# Mutations in a minibinder against an Activator of Hsp90 ATPase homologue

The target was the Activator of Hsp90 ATPase homologue 1/2-like C-terminal domain-containing protein from Comamonadaceae.

Target sequence: MPDPVLVRVTHRYNVSVERVFDAWLTPAQAARFLFATRTGNVLQCQIKPEVGGGFTVTDRRPIGDGEESFFDAEHRGTYVEIDRPSRLVFDFGVEPFLSPPTRVTLDFVPMGISICELVLTHQLGEGAEARAYAERTRQGWTRMLEQLEKILSTRSWGFKTVA

Starting binder sequence: SNKYLVIALLMEFQDDPNSKKLYALFGELAELVRRRQRAEARGPRADAKAEIARLDKKIDKVIAKIKAEADELERRRQ

The predicted pose of the binder on its target:
């Protein structure tokens, strides 16, 4: 009996669970980590934070050496569950390849007043393709969650200026 | 299994400075898929079905090129 391929990534943050949760639903913050690439430029980050709503993050990526040679990677999600600050579930796709979508589940676990853990689970479906690319998918989520940590830590570096 | 799953997964997380050729192939594929969607929207016409069949052959070739390029990038990345 074949089981679905699951990717699971866990990341600890030294901020409140509410701050980590809200970054996924705040366009100004999400645009800095959510499907953004180092060589790309996020042109659009729109979020309707309600079940049945969704997000669109468009990252413009260069395809040649010219200034006018780009591919616009349009990432879309549809929210299935929003339970602030504990859980966020969305169906993920990329234009024009949205069907069938894959499901991403985010569980936000408080570990103390200003410490929490994010557990991300991405259901890739069944089959050889899902298995073949699971590790690359895990690595991608890992980098994205590390970028989120940098974003949240950058907002706190002002402590040095108070001294 | 969904032949576009690989594309979504690669597009989602391909953050390699040598990825321009891969992104160009993604652009080529996206255009073919949009043409296929427009042909589908014309309904069950013989010319639309013929065009979809031609596009599917091209789509499969571009997907093969994407997989080959992605594997080459992975090999180089170590």
């Amino acid at each position: 009996m074949p089981d679905p391929v699951l990717v699971r990534v866990t990341h600890r943050y030294n901020v409140s669970v509410e701050r980590v949760f809200d970054a996924w639903l705040t366009p100004a913050q999400a645009a800095r980590f959510l499907f953004a690439t180092r060589t790309g430029n996020v042109l659009q980050c729109q979020i309707k934070p309600e079940v049945g709503g969704g997000f669109t993050v468009t990252d413009r990526r260069p395809i040649g050496d010219g200034e006018e040679s780009f591919f616009d990677a349009e990432h879309r999600g549809t929210y299935v569950e929003i339970d602030r600050p504990s859980r966020l579930v969305f169906d993920f796709g990329v234009e024009p390849f949205l069907s069938p979508p894959t499901r991403v589940t985010l569980d936000f676990v408080p570990m103390g007043i200003s410490i929490c853990e994010l557990v991300l689970t991405h259901q890739l479906g069944e089959g050889a393709e899902a298995r073949a690319y699971a590790e690359r998918t895990r690595q991608g989520w890992t980098r994205m969650l590390e970028q989120l940590e940098k974003i949240l830590s950058t907002r706190s570096w002002g402590f040095k200026t108070v001294a | 299994s969904n032949k576009y799953l690989v594309i979504a997964l690669l597009m989602e997380f391909q953050d390699d400075p040598n990825s321009k050729k891969l992104y160009a192939l993604f652009g080529e594929l996206a255009e073919l898929v949009r043409r296929r969607q427009r042909a589908e929207a014309r309904g069950p016409r013989a010319d639309a079905k013929a065009e979809i069949a031609r596009l599917d052959k091209k789509i499969d070739k571009v997907i093969a090129k994407i997989k080959a390029e992605a594997d080459e990038l992975e090999r180089r990345r170590q």

All structures and effects described here were computed, and none was confirmed by experiment.

## 1. E12M

Glu12, in the binder's first helix, lay against target Phe35 and Phe92. With methionine there, the mutant was predicted to bind better than the starting design and became the reference, the best design so far, on which the next mutation was made.

Met12 kept both contacts and also reached target His122 and Trp141. A flexible, nonpolar side chain probably suited these aromatic surroundings better than a carboxylate, which is costly to remove from water.

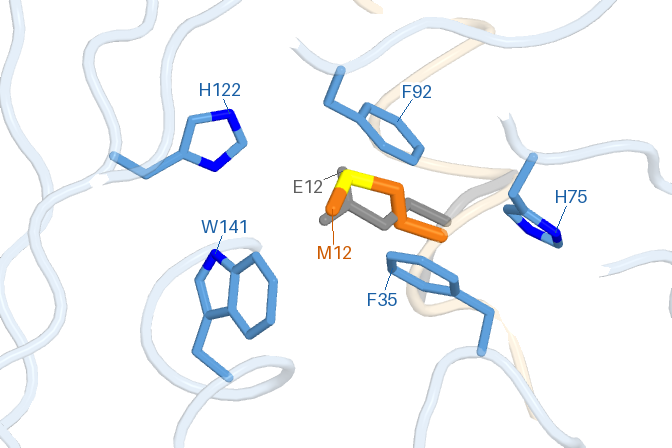
E12M, with the old side chain in gray, the new one in orange, and target residues including Phe35, Phe92, His122 and Trp141 in blue. Dashes in these pictures mark polar contacts in a single prediction; the description keeps to bonds found in a majority of the models.

## 2. F13Q

The neighboring binder residue, Phe13, touched target Thr137, Gly140, Trp141 and Met144, and its backbone hydrogen-bonded to Arg143. Changing it to glutamine gave a better predicted binder, and the mutation was carried forward.

Gln13 rested against target Arg136 and Thr137, kept the backbone bond and added a side-chain hydrogen bond to Arg143. Elsewhere, binder Arg77 gained a hydrogen bond to target Gln139. This partly polar target helix may favor a side chain capable of hydrogen bonding.

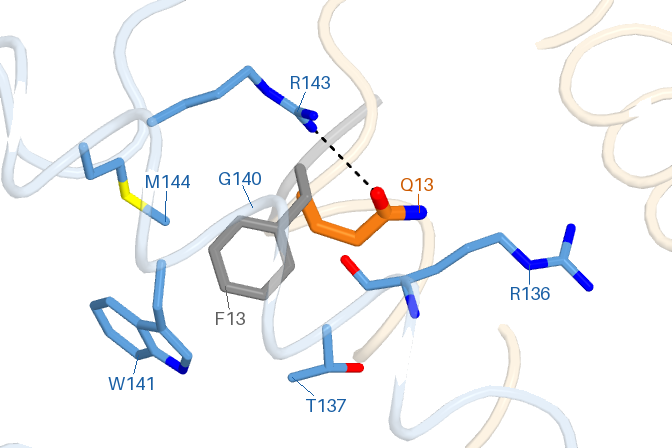
F13Q, with target Arg136, Thr137, Gly140, Trp141, Arg143 and Met144.

## 3. Y23D

Tyr23, in the binder's second helix, contacted target Arg61 and Phe71. Aspartate was predicted to be tolerated, without advantage, so the reference stayed as it was.

Asp23 retained both partners and formed a salt bridge with Arg61. The charge pair may have offset the loss of the ring.

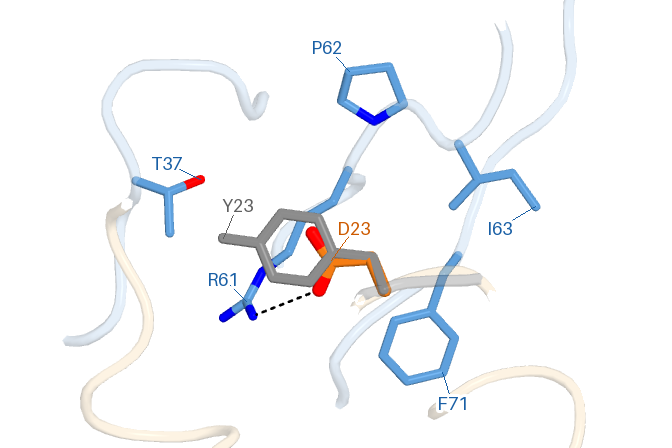
Y23D, with target residues including Arg61 and Phe71.

## 4. A70R

In the binder's third helix, the backbone of Ala70 hydrogen-bonded to target Arg136. The arginine mutant was predicted to bind far worse than the reference and was dropped.

Arg70 pressed against target Tyr133 and Arg136, bringing positive charges close together. Farther away, binder Asp15 lost its salt bridge and a backbone hydrogen bond to target Arg38. Repulsion, perhaps with crowding, probably disturbed the fit.

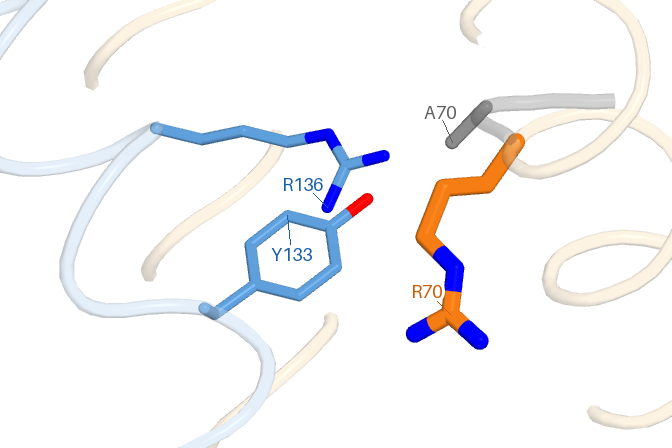
A70R, with target Tyr133 and Arg136.

## 5. N2D

Asn2, at the start of the binder's first helix, only grazed target Glu126. Aspartate left predicted binding about the same and was not kept.

Asp2 made only marginal contact, with target Pro100, and probably sat too far toward the rim for its charge to matter.

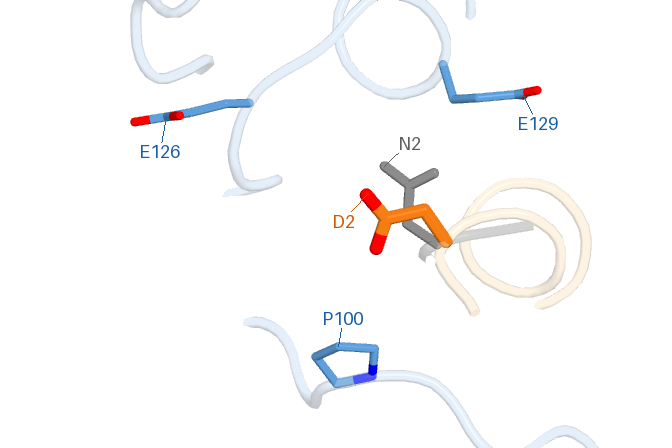
N2D, with target Pro100, Glu126 and Glu129.

## 6. A24W

Ala24, in the binder's second helix, touched Ile63 in a target loop. By the model, the tryptophan mutant was about as likely to bind as the reference, which was retained.

Trp24 touched the same isoleucine and found no new partner. There seemed to be room for a large ring but little to gain from it.

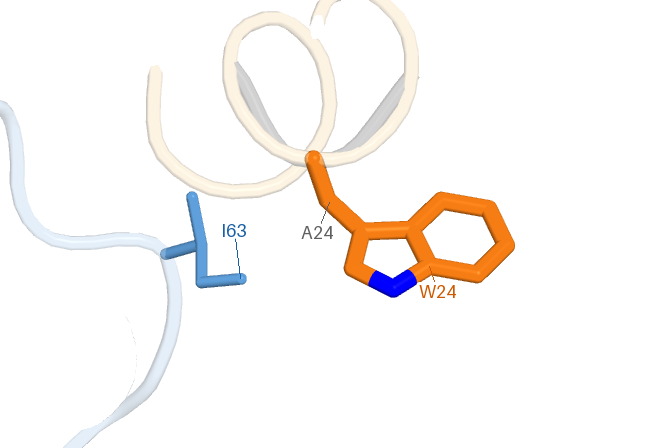
A24W, with target Ile63.

## 7. Q37E

Farther along that helix, binder Gln37 hydrogen-bonded to the backbone of target Pro96. Glutamate was predicted to be neutral and was not carried forward.

Glu37, lacking the amide donor, lost the bond and only brushed target Pro96 and Leu98. This suggested that the bond contributed little.

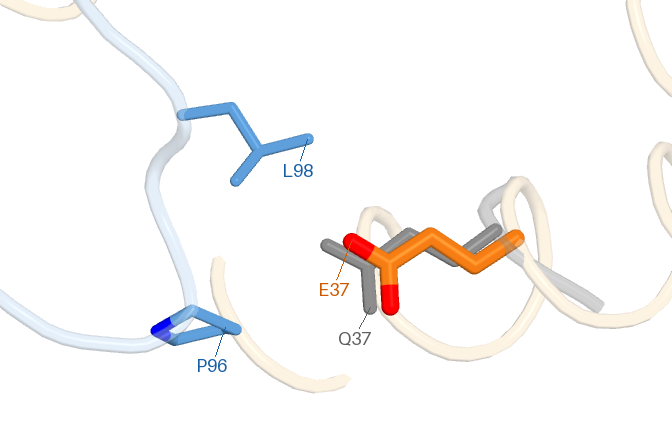
Q37E, with target Pro96 and Leu98.

## 8. M11I

Met11, in the binder's first helix, lay against target Phe71, Ala73, Glu74 and Val94, with its backbone hydrogen-bonded to Arg61. Isoleucine was predicted to be advantageous, and this mutant became the reference.

Ile11 kept the bond and the contacts with Phe71 and Val94, exchanging Ala73 and Glu74 for target Phe97. Binder Met12 also reached target Met144. The shorter, branched side chain may have fitted this hydrophobic patch more snugly.

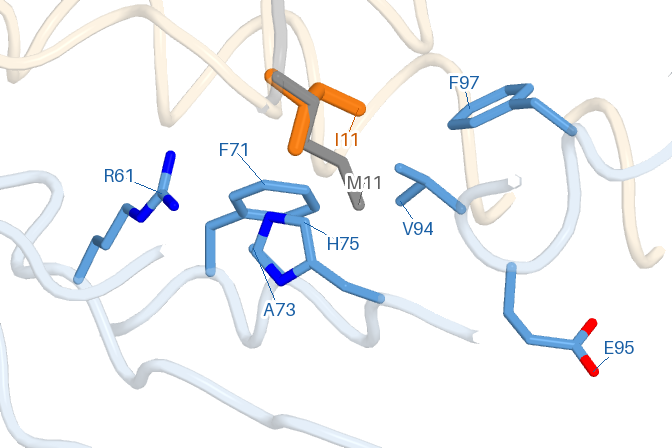
M11I, with target residues including Arg61, Phe71, Val94 and Phe97.

## 9. R77F

Arg77, near the end of the binder's third helix, hydrogen-bonded to target Gln139. Phenylalanine made the design a poorer predicted binder, so arginine stayed.

Phe77 found no lasting contact with the target. The likely cost was giving up a polar interaction for a ring that had no target surface to cover.

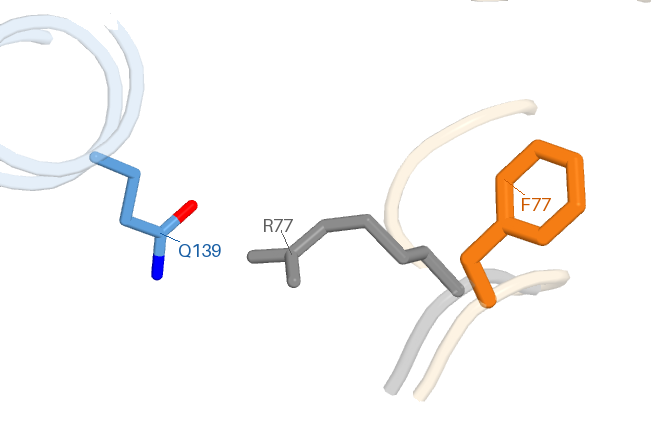
R77F, with target Gln139.

## 10. A70G

Binder Ala70, still bonded through its backbone to target Arg136, was changed to glycine. The mutant was predicted to bind about as well as the reference and was not adopted.

Gly70 preserved the hydrogen bond. The alanine methyl group thus appeared dispensable, and the earlier penalty probably came from the charge or bulk that arginine added.

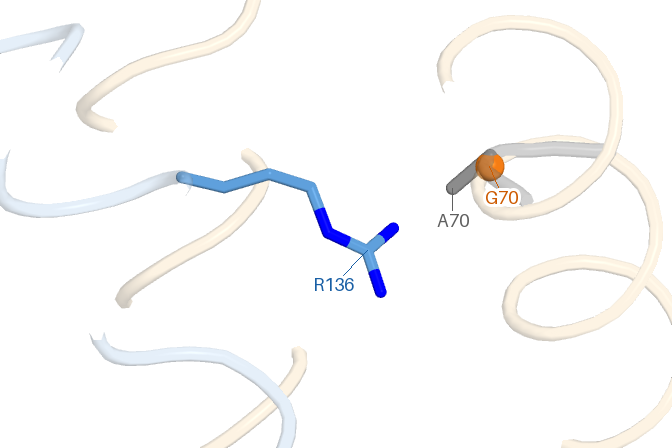
A70G, with target Arg136.

## 11. G27K

Gly27, in the binder's second helix, scarcely reached target Phe71. Lysine made no appreciable difference to predicted binding, and the reference was unchanged.

Lys27 lay against Phe71 and hydrogen-bonded to the backbone of target Phe70. The added contacts did not explain the lack of benefit.

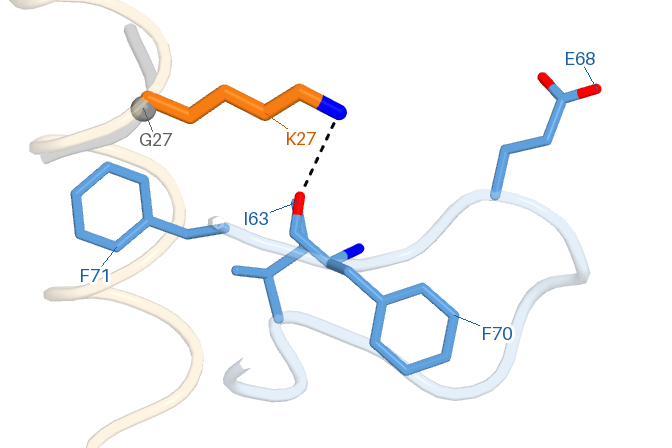
G27K, with target Ile63, Glu68, Phe70 and Phe71.

## 12. Q13W

In the current reference, binder Gln13 touched target Arg136 and Thr137 and bonded to Arg143 only through its own backbone. Tryptophan was predicted to be tolerated but no better, so glutamine remained.

Trp13 kept these interactions, reached target Gly140 and hydrogen-bonded to Thr137. Since so large a ring was accepted, bulk was unlikely to have been phenylalanine's drawback. Glutamine and tryptophan can both donate a side-chain hydrogen bond, which may be what set them apart, although glutamine's was not consistently present.

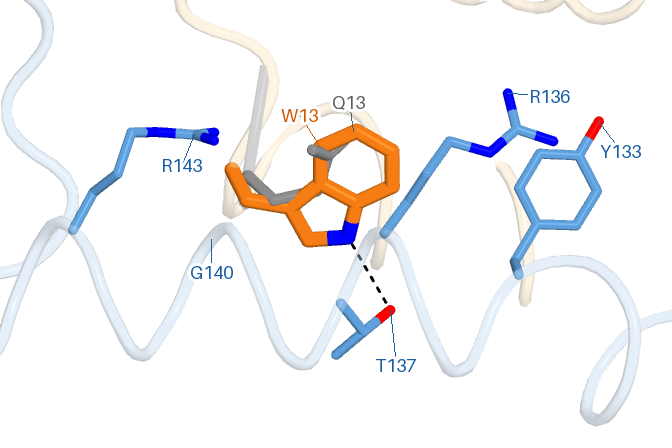
Q13W, with target Tyr133, Arg136, Thr137, Gly140 and Arg143.

## 13. L5I

Leu5, in the binder's first helix, contacted target Ala130. The isoleucine mutant was a comparable predicted binder and did not replace the reference.

Ile5 instead met target Pro100 and Thr102. One small packing contact apparently substituted for another.

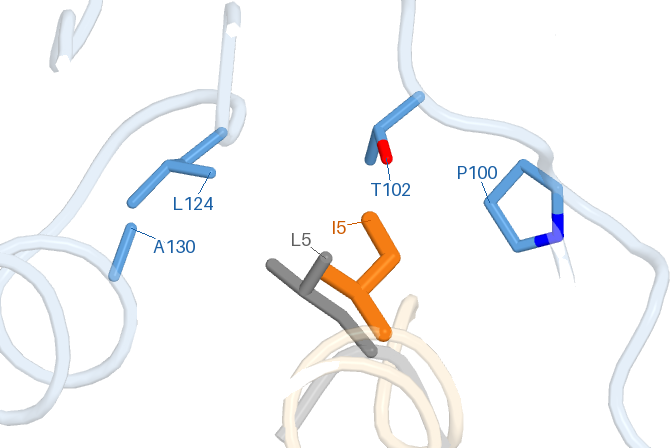
L5I, with target Pro100, Thr102, Leu124 and Ala130.

## 14. K67L

Lys67, in the binder's third helix, formed a salt bridge with target Glu129. With leucine, the design was about equally likely to bind, by the model, and lysine was retained.

Leu67 lost the charge pair and only skimmed target Tyr133. The bridge was probably worth little, as is common where water competes for both charges.

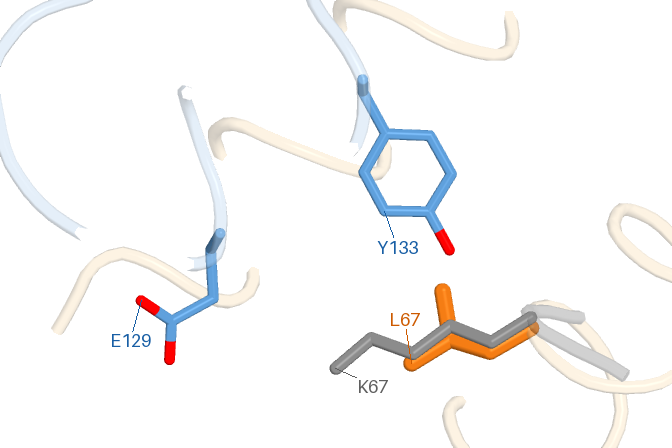
K67L, with target Glu129 and Tyr133.

## 15. Y4L

Tyr4, in the binder's first helix, rested against Phe97 in a target loop. Leucine was predicted to be severely damaging and was discarded.

Leu4 hardly reached target Phe97 or Thr102. Binder Ala30 also lost contact with Phe97, while binder Pro17 and Arg77 lost their interactions with target Arg38 and Gln139, respectively. The tyrosine ring may have braced the loop and helped seat the whole binder.

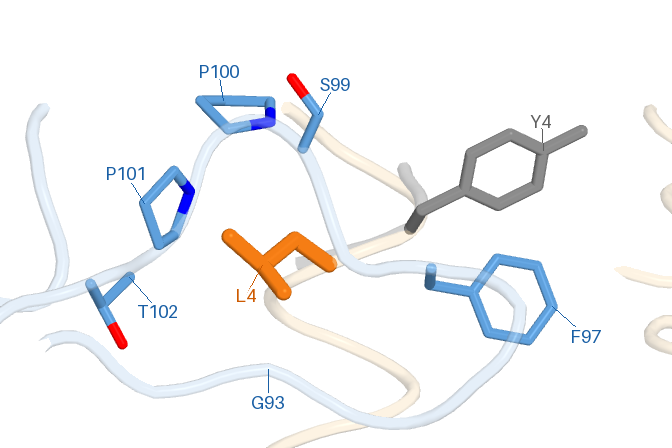
Y4L, with target residues including Phe97, Pro100 and Thr102.

## The resulting design

The best design carried M11I+E12M+F13Q. It was predicted to bind far better than the starting design, and its interface was modelled with confidence.

Final binder sequence: SNKYLVIALLIMQQDDPNSKKLYALFGELAELVRRRQRAEARGPRADAKAEIARLDKKIDKVIAKIKAEADELERRRQ

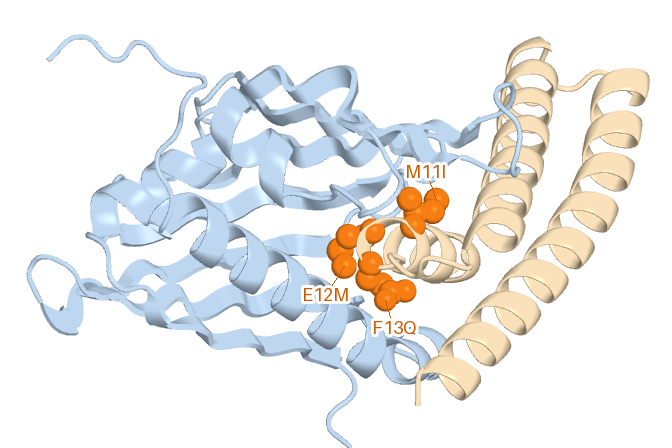
The final complex, with the target in pale blue, the binder in pale orange and the side chains changed by M11I+E12M+F13Q as orange spheres.

## What the predictions favored

The binder's first helix carried the core of the interface. The predictions favored tyrosine at position 4 against target Phe97, branched isoleucine at 11 against target Phe71, Val94 and Phe97, and nonpolar methionine at 12 among target Phe35, Phe92 and Trp141. At binder position 13, they favored glutamine or tryptophan, both capable of hydrogen bonding.

Around this core, the binder's second helix covered target Phe71, Pro96 and Phe97, and binder Asp15 and Lys20 paired with target Arg38 and Asp65, although neither pair was tested by mutation. Binder position 70 was best kept small, and arginine was preferred at 77, facing target Gln139. Binder positions 2, 5, 23, 24, 27, 37 and 67 each tolerated the one substitution tried, so gaining or losing a contact did not by itself change predicted binding.

The predictions argued against an acidic side chain at binder position 12, phenylalanine at 13 or 77 and, most strongly, against replacing the Tyr4 ring with leucine or placing a bulky positive residue at 70 beside target Arg136.